# A Nanobody on the Helical Face of an Acylphosphatase

The target is an acylphosphatase from Phanerochaetaceae, possibly one domain of a longer protein.

Target sequence: MALKSIEFSVSGLVQGVGYRYFVKGVARAEGLVGWVKNDPAGHVIGMAQGDGTAVETLKRELSIGPQHAKVTKVEVKSETSIDRLQFSSFNITY

Starting binder, a nanobody: QVQLQESGGGLVQPGGSLRLSCTASESLSSIYLMGWYRQISGKERELVARIYIRDGSTDYSDSVKGRFTITRDNTKNTVYLQMNSLKRGDTAVYYCNAYAFIGLELYEIWGQGTQVTVSS

Co-folded model of the target and the binder:
């Protein structure tokens, strides 16, 4: 399966509800690398890279979120094929 | 803290079947993903099968597709691996694995492993 890279932005009640920890956990369980953070506008944004099937799983999970989140929109800002991973792990950044 | 208990390993002839069980110490409702990895002697631990607890969807490694089936029983907090048409190459220690929520965070948890030996 080809490697994919996505950039995403998640809108809704997504900050202060454990959303970034949820994303980190899912990403690591799926073998994805990259990062996730809160932005000043109240969104959760990030980048994830890995197997295309794993990326599709992350997209699905982003629309759900953890128990107390209320996701209103998941925007995939870019989705590209890549030749190699550009990160060594998946981390919350600030 | 969630703990995982495996059972069902043992010795079986080629072509035979075994069913592995993995019981979680807490309700499966806190578990995102649960499944089985194996370690063949001299090799790194590899995925065998896993199941997403929310919707029941499954992933299998290519080496076991069509022969192994992963299922769940939420009332018993248990995941099963039915292994059919076993081959000598399936000999390994099989580890239950789960990703479970503890509070807001998702943690990886491993069982202690159960030996499966396929020998003529």
């Amino acid at each position: 399966m080809a490697l994919k890279s996505i950039e995403f932005s998640v809108s809704g009640l997504v900050q202060g509800v454990g959303y970034r920890y949820f994303v980190k956990g899912v990403a690591r369980a799926e073998g994805l690398v990259g990062w996730v953070k809160n932005d000043p506008a109240g969104h959760v944004i990030g980048m994830a890279q890995g197997d295309g099937t794993a990326v599709e799983t992350l997209k699905r999970e982003l629309s759900i979120g953890p128990q107390h989140a209320k996701v209103t929109k998941v925007e995939v800002k870019s989705e590209t094929s890549i030749d190699r991973l550009q990160f060594s792990s998946f981390n919350i950044t600030y | 803290q969630v703990q995982l208990q495996e059972s069902g390993g043992g010795l079986v002839q080629p072509g035979g079947s075994l069913r592995l069980s993995c019981t979680a110490s807490e309700s499966l409702s806190s578990i995102y993903l649960m499944g089985w990895y194996r370690q063949i002697s001299g090799k790194e631990r590899e995925l065998v099968a896993r199941i997403y607890i929310r919707d029941g969807s499954t992933d299998y490694s290519d080496s076991v597709k069509g022969r192994f089936t992963i299922t769940r029983d939420n009332t018993k907090n248990t995941v099963y691996l039915q292994m059919n048409s076993l081959k000598r190459g399936d000999t390994a220690v099989y580890y239950c694995n789960a990703y479970a929520f503890i509070g807001l965070e998702l943690y990886e948890i491993w069982g202690q492993g159960t030996q499966v030996t396929v020998s003529s």

Every pose and every verdict on binding below is a computed prediction, with no experiment behind it. Residues are counted straight along each chain as shown, not by an antibody numbering scheme.

## CDR2 and CDR1 around Glu30

The first change is Arg50Lys, in CDR2 of the binder. The variant is predicted to bind better than the starting design. Arg50 forms a salt bridge with the target's Glu30, and Lys50 forms one too. Both side chains are long and positively charged, so either suits this acidic helix residue; the contacts do not show why lysine comes out ahead. Lys50 joins the template.

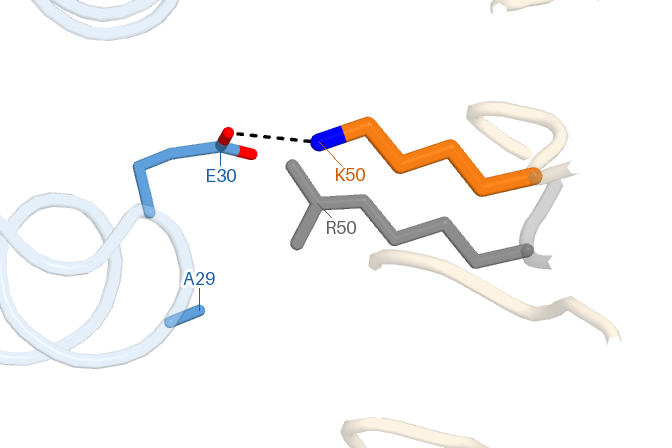
Close-up of Arg50Lys, with the old side chain in gray, the new one in orange, and target residues Ala29 and Glu30 in blue. Throughout, dashed lines are the polar contacts of just the one model drawn; the text counts only contacts that most of the models share.

The next variant carries Tyr32Gly, in CDR1. It is much less likely to bind, by the model. In the template, Tyr32 packs against target residues Val26, Ala29 and Glu61 and hydrogen-bonds to Glu30. Glycine has no side chain to do any of this, which probably accounts for the drop. The model does not settle on a reliable placement for the variant, so there are no new contacts to read. The template keeps Tyr32.

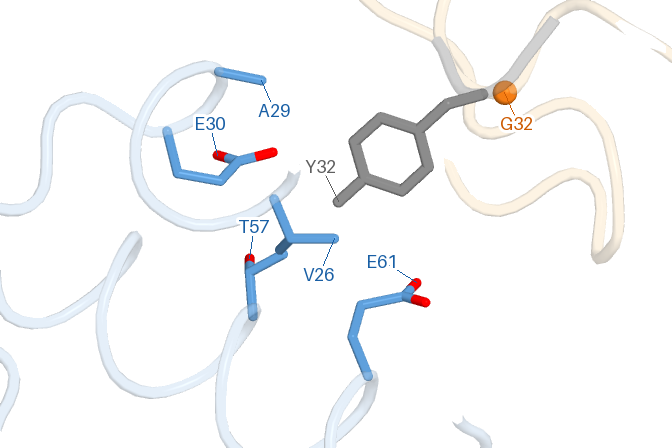
Close-up of Tyr32Gly, laid onto the earlier design's pose, with target residues Val26, Ala29, Glu30, Thr57 and Glu61.

## CDR2 facing Glu61 and Ile64

Arg54Pro changes another CDR2 residue, and computed binding goes down sharply. Arg54 pairs its positive charge with the target's Glu61 and also packs on Ile64. Proline is short and uncharged, so the likely cost is the salt bridge. The pose is too uncertain to say what Pro54 touches instead. Arg54 remains in the template.

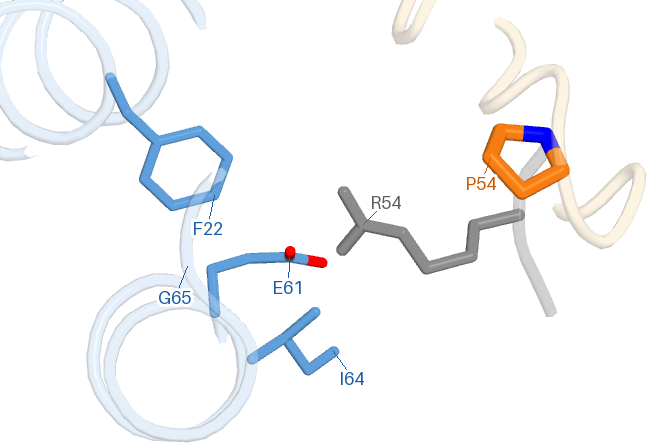
Close-up of Arg54Pro, with target residues Phe22, Glu61, Ile64 and Gly65.

At the same position, Arg54Met is also predicted to bind worse, though the loss is not described as large. Methionine is long and greasy, which might seem to suit Ile64, but it has no charge to offer Glu61. That missing charge is a plausible reason for the result. Once more the modelled placement is not dependable enough to list contacts, and the template is unchanged.

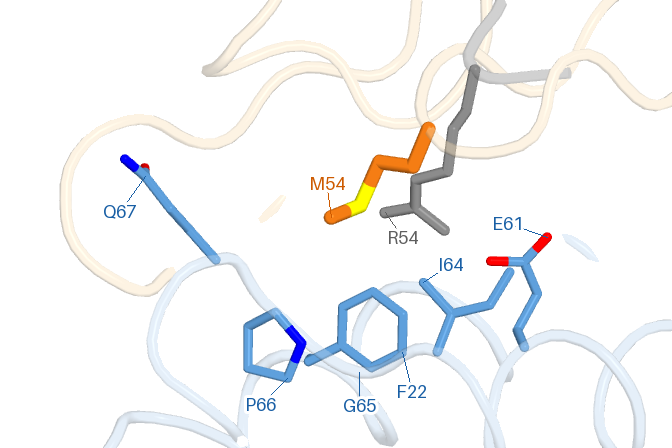
Close-up of Arg54Met, with target residues Phe22, Glu61, Ile64, Gly65, Pro66 and Gln67.

## CDR3 along the first helix

In CDR3, Leu106Tyr is computed to be unfavorable. Leu106 rests on the target's Gly25, a residue with no side chain of its own. Tyrosine is bulkier and carries a polar hydroxyl, and it may simply fit less well in a place that holds leucine. This is a tentative reading, because the variant has no trustworthy pose. Leu106 stays.

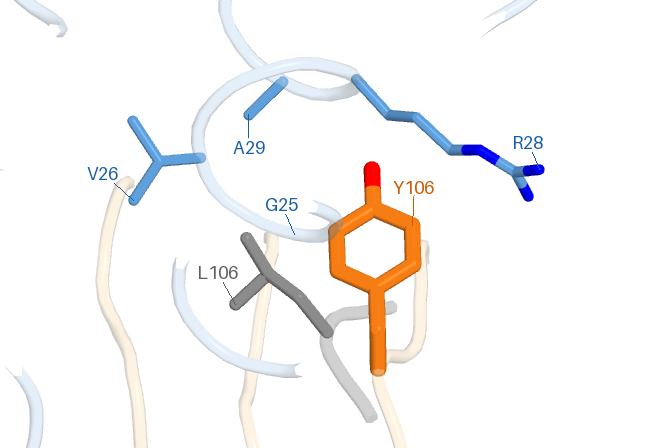
Close-up of Leu106Tyr, with target residues Gly25, Val26, Arg28 and Ala29.

Tyr99Trp, also in CDR3, improves the modelled interface. Tyr99 packs on the target's Ala29; Trp99 keeps that contact and adds packing on Arg28. The larger aromatic surface of tryptophan probably helps by covering more of the helix. Trp99 is carried forward.

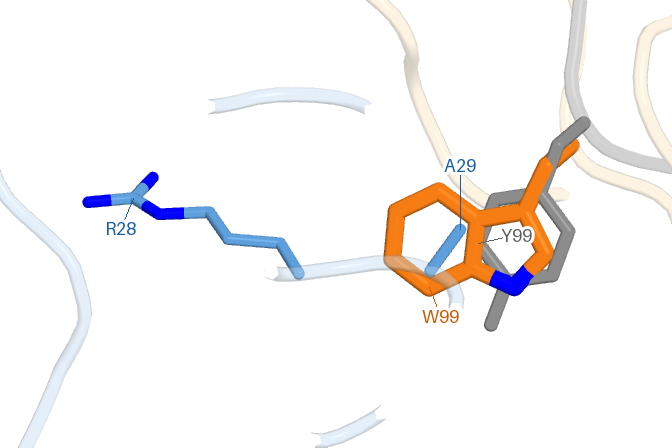
Close-up of Tyr99Trp, with target residues Arg28 and Ala29.

Leu104Phe, a third CDR3 change, leaves computed binding about where it was. Leu104 packs on the target's Gly18, while Phe104 reaches Val17, Gly18 and Tyr21, and the binder's Leu106 gains packing on Val26. Both side chains are hydrophobic, so the spot seems to accept either. The additional contacts bring no clear benefit, and the template keeps Leu104.

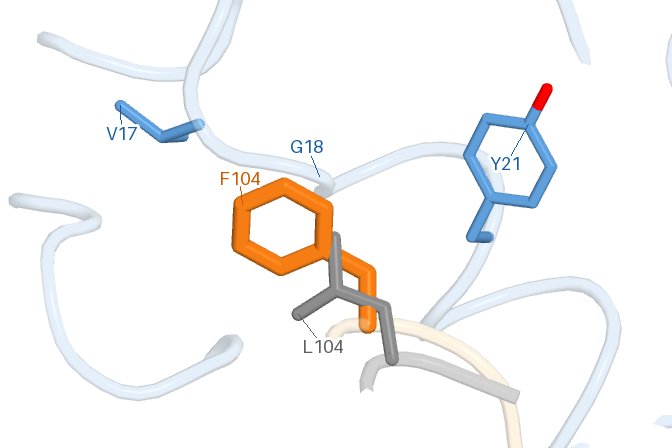
Close-up of Leu104Phe, with target residues Val17, Gly18 and Tyr21.

## CDR1 and CDR2 beside Glu30

With Tyr32Arg, attention returns to CDR1, and the variant is predicted to bind much worse. On charge alone one might expect the opposite, since the target's Glu30 and Glu61 both lie beside this residue. But arginine lacks the aromatic ring that Tyr32 sets against Val26 and Ala29, and losing it is a likely part of the cost. No firm pose emerges to show where Arg32 goes. Tyr32 is retained.

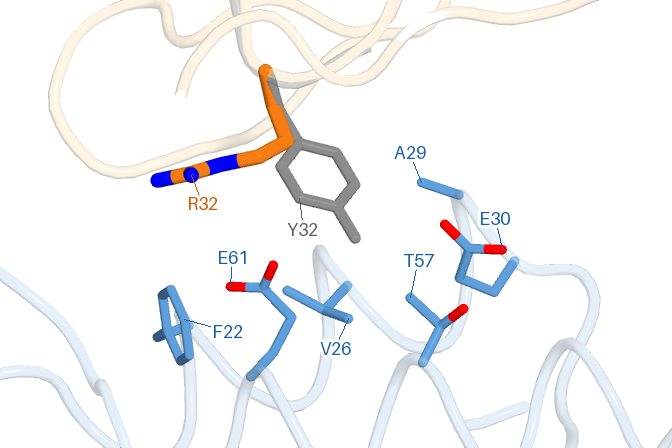
Close-up of Tyr32Arg, laid onto the earlier design's pose, with target residues Phe22, Val26, Ala29, Glu30, Thr57 and Glu61.

Tyr52Arg, in CDR2, is more likely to bind, by the model. Tyr52 hydrogen-bonds to the target's Glu30 and packs on Glu30 and Thr57. Arg52 replaces the hydrogen bond with a salt bridge to Glu30 and still packs on Thr57. Pairing opposite charges is the probable gain, and it appears to outweigh two drawbacks: Arg52 sits near the target's Arg60, and the binder's Asp59 now lies near Glu30, each a pair of like charges. Elsewhere, the binder's Leu33 gains packing on Ala29. Arg52 enters the template.

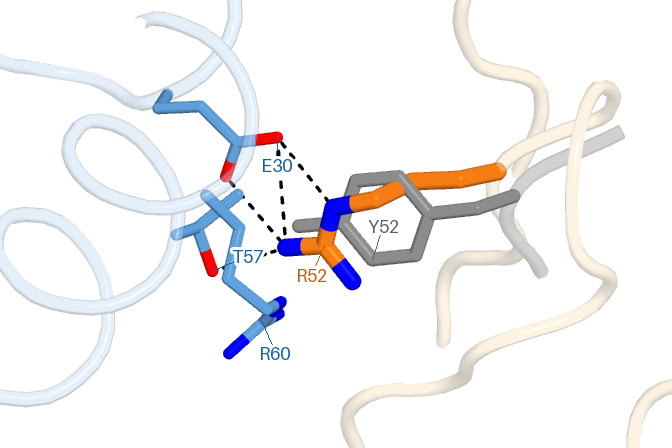
Close-up of Tyr52Arg, with target residues Glu30, Thr57 and Arg60.

## The Glu61 contact in CDR2

Arg54Lys keeps the positive charge at position 54, yet the modelled interface deteriorates. Lys54 still forms the salt bridge with the target's Glu61, but the packing on Ile64 is gone. Away from the change, the binder's Glu105 loses its salt bridge with the target's Lys24. Either loss could contribute, and the contacts cannot separate them. Arg54 stays in place.

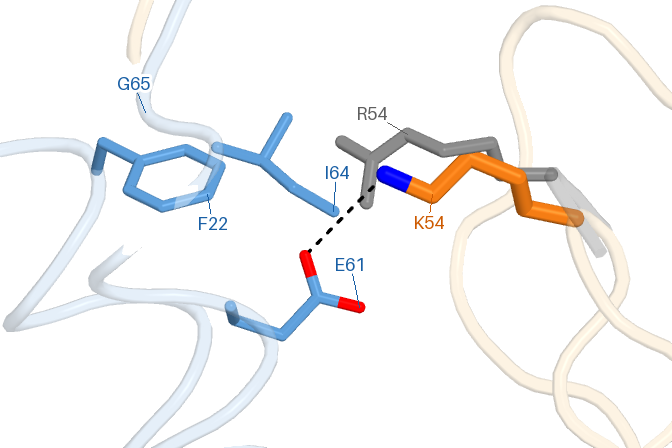
Close-up of Arg54Lys, with target residues Phe22, Glu61, Ile64 and Gly65.

Arg54His makes next to no difference to computed binding. His54 gives up the salt bridge and the packing on Ile64, but it hydrogen-bonds to Glu61 and packs on it. A polar ring that still engages Glu61 may be enough to hold the interface level. It also shows that losing the Ile64 contact need not be costly by itself. With no clear gain, the template keeps Arg54.

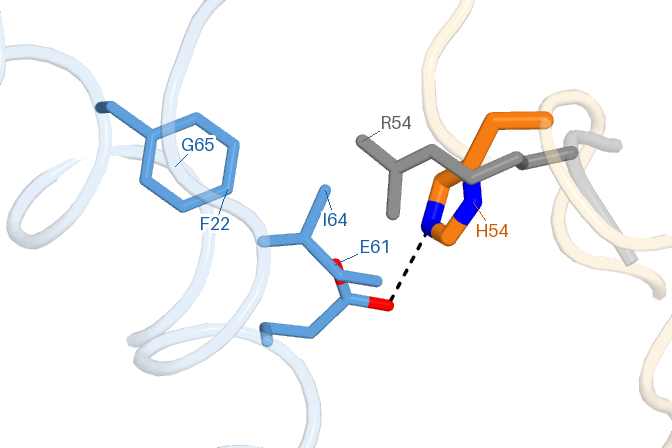
Close-up of Arg54His, with target residues Phe22, Glu61, Ile64 and Gly65.

## CDR3 and CDR1 over Gly18 and Ala29

Leu104Phe is now tried on the updated template, and predicted binding is again roughly level. Here Leu104 packs on the target's Gly18 and Tyr21, whereas Phe104 packs on Gly18 alone. The contacts shift differently from the earlier attempt, but the verdict does not, which fits a position that tolerates hydrophobic side chains of different sizes. Leu104 is kept.

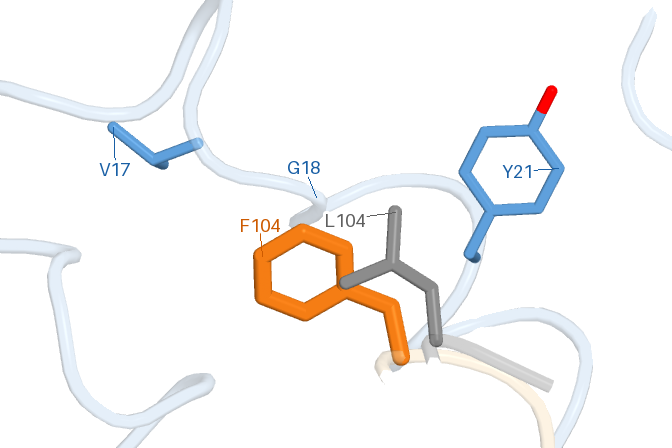
Close-up of Leu104Phe on the updated template, with target residues Val17, Gly18 and Tyr21.

Leu33Lys, in CDR1, sends computed binding down by a large margin. On paper its contacts look richer: Leu33 only packs on the target's Ala29, while Lys33 keeps that packing, hydrogen-bonds to the backbone of Ala29 and forms a salt bridge with Glu30. The listed contacts therefore do not explain the loss. One possibility is that a charged group is poorly suited to a spot where leucine meets alanine. Leu33 remains.

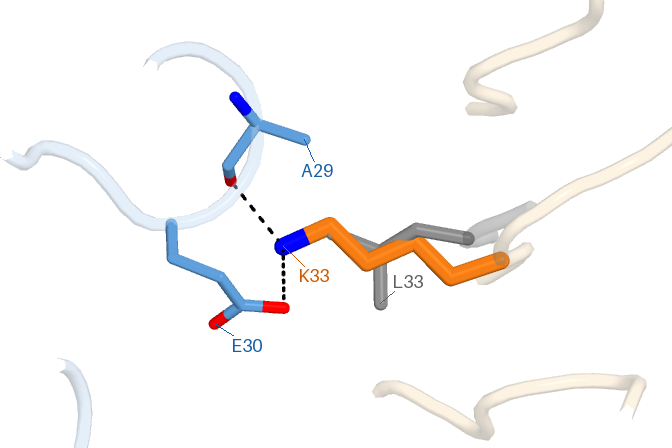
Close-up of Leu33Lys, with target residues Ala29 and Glu30.

Leu104Tyr, back in CDR3, is computed to be neither clearly favorable nor clearly unfavorable. Tyr104 keeps Leu104's packing on Gly18 and Tyr21 and adds Val17, and the binder's Phe101 gains packing on Phe22. Aromatic bulk seems acceptable here, even with a hydroxyl attached, but more contacts do not translate into a better prediction. The template is unchanged.

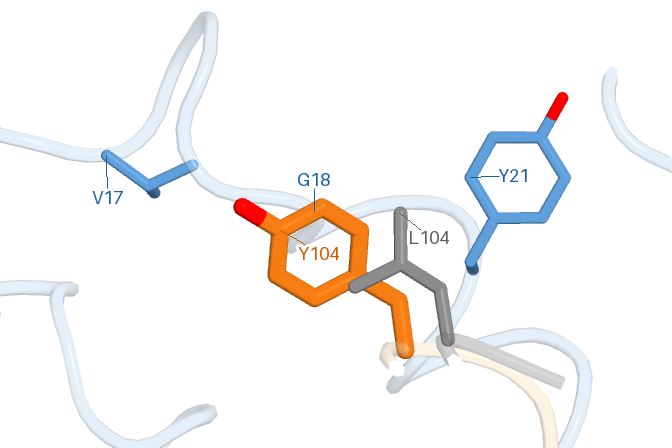
Close-up of Leu104Tyr, with target residues Val17, Gly18 and Tyr21.

## CDR3 and CDR1 near Gly25 and Val26

Leu106Tyr, repeated on the current template, is predicted to bind worse, as it was before. This time there is a pose to read. Leu106 packs on the target's Gly25 and Val26; Tyr106 keeps Gly25 but exchanges Val26 for Arg28. The binder's Glu105 also loses its packing on Tyr21 and its salt bridge with Lys24. The bulkier tyrosine may disturb its neighbor, though the contacts only suggest this. Leu106 stays.

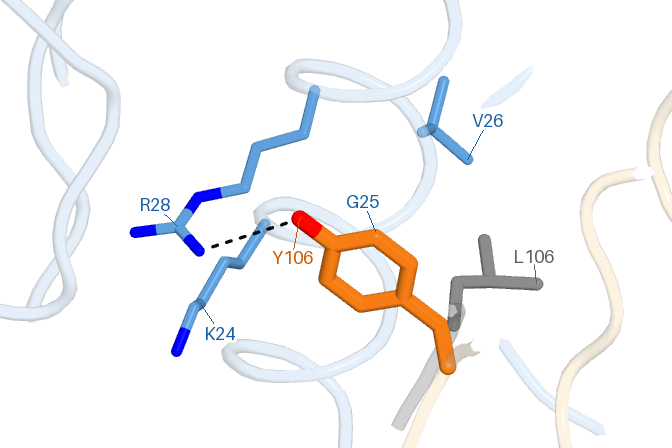
Close-up of Leu106Tyr on the current template, with target residues Lys24, Gly25, Val26 and Arg28.

Tyr32His, in CDR1, is much less likely to bind, by the model. His32 keeps the hydrogen bond to the target's Glu30 and the packing on Glu61, but loses Val26 and Ala29. Several contacts appear elsewhere: the binder's Arg54 packs on Glu61, Asp55 forms a salt bridge with Arg60, and Phe101 packs on Phe22. Glu105 loses its salt bridge with Lys24. Histidine's smaller, more polar ring is probably a poor stand-in for tyrosine against the greasy residues. Tyr32 holds its place.

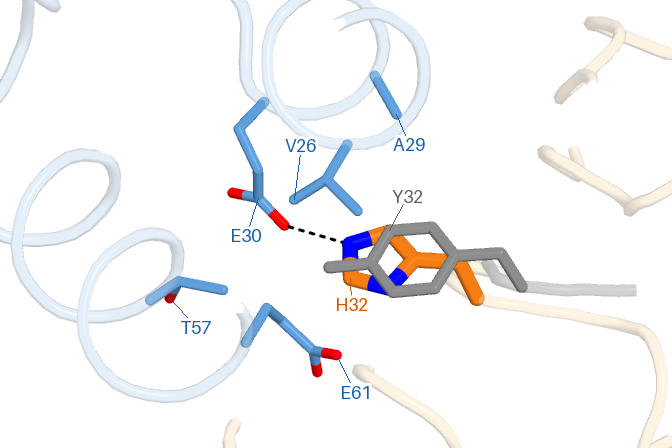
Close-up of Tyr32His, with target residues Val26, Ala29, Glu30, Thr57 and Glu61.

Trp99Val, in CDR3, is predicted to bind far worse. Trp99 packs on the target's Arg28 and Ala29, while Val99 makes only slight contact with Ala29. Valine is hydrophobic but small, so the likely problem is lost reach and surface. Trp99 is kept.

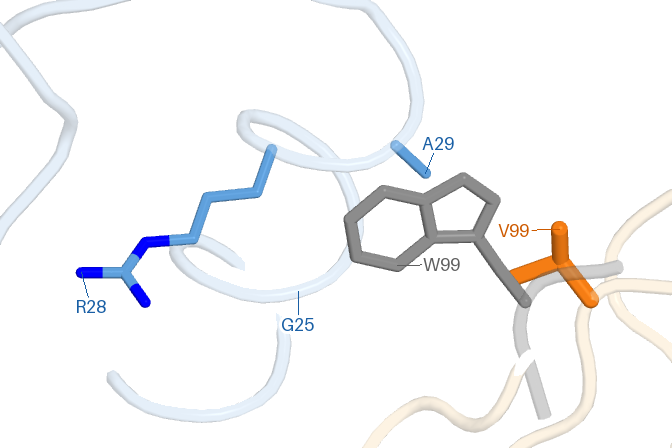
Close-up of Trp99Val, with target residues Gly25, Arg28 and Ala29.

Leu106Ile raises computed binding. Ile106 still packs on the target's Gly25 but no longer on Val26, and the binder's Phe101 gains packing on Gly25. Isoleucine matches leucine in size and greasiness and differs in where it branches, so a slightly better fit is possible, but the contacts do not prove it. Ile106 is taken into the template.

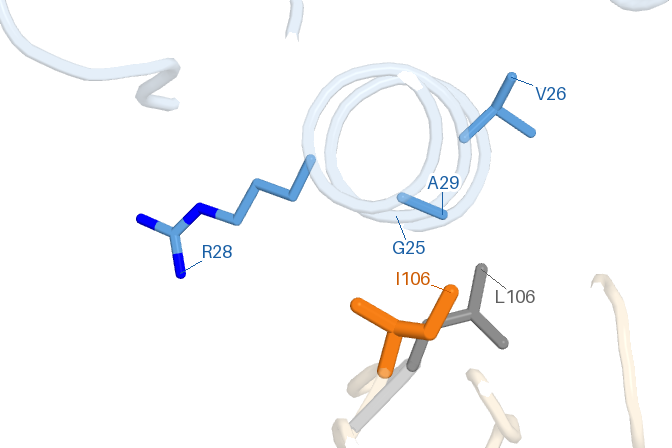
Close-up of Leu106Ile, with target residues Gly25, Val26, Arg28 and Ala29.

## The assembled interface

The last template is the best design overall, and it is predicted to bind much better than the starting one. It combines Arg50Lys, Tyr99Trp, Tyr52Arg and Leu106Ile.

Best design: QVQLQESGGGLVQPGGSLRLSCTASESLSSIYLMGWYRQISGKERELVAKIRIRDGSTDYSDSVKGRFTITRDNTKNTVYLQMNSLKRGDTAVYYCNAWAFIGLEIYEIWGQGTQVTVSS

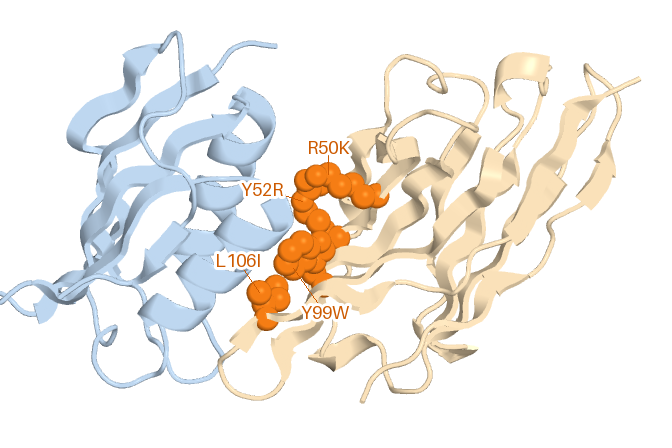
The whole final complex, with the target in pale blue, the binder in pale orange, and the side chains that differ from the start as orange spheres.

## What this target wants from a binder

The predictions favor positive charge from CDR2 against the target's acidic residues. Lysine at 50 and arginine at 52 both pair with Glu30. Position 54 should engage Glu61: arginine serves well and histidine does about equally, while proline and methionine fall short. Lysine also does worse there despite its salt bridge, so charge alone is not sufficient.

In CDR1, position 32 calls for tyrosine, which combines an aromatic ring over Val26 and Ala29 with a hydrogen bond to Glu30. Glycine, arginine and histidine are all predicted to cost a great deal. Position 33 is best left as leucine, since the one charged replacement does badly.

In CDR3, position 99 favors a broad aromatic side chain over Arg28 and Ala29, with tryptophan ahead of tyrosine and small valine far behind. Position 106 wants a mid-sized aliphatic residue by Gly25, isoleucine ahead of leucine, and not tyrosine. Position 104 is forgiving: leucine, phenylalanine and tyrosine come out about even.

Two cautions apply. Adding a charge near Glu30 is not automatically helpful, as position 33 shows. Nor does a longer list of contacts guarantee a better prediction, as positions 33 and 104 both show.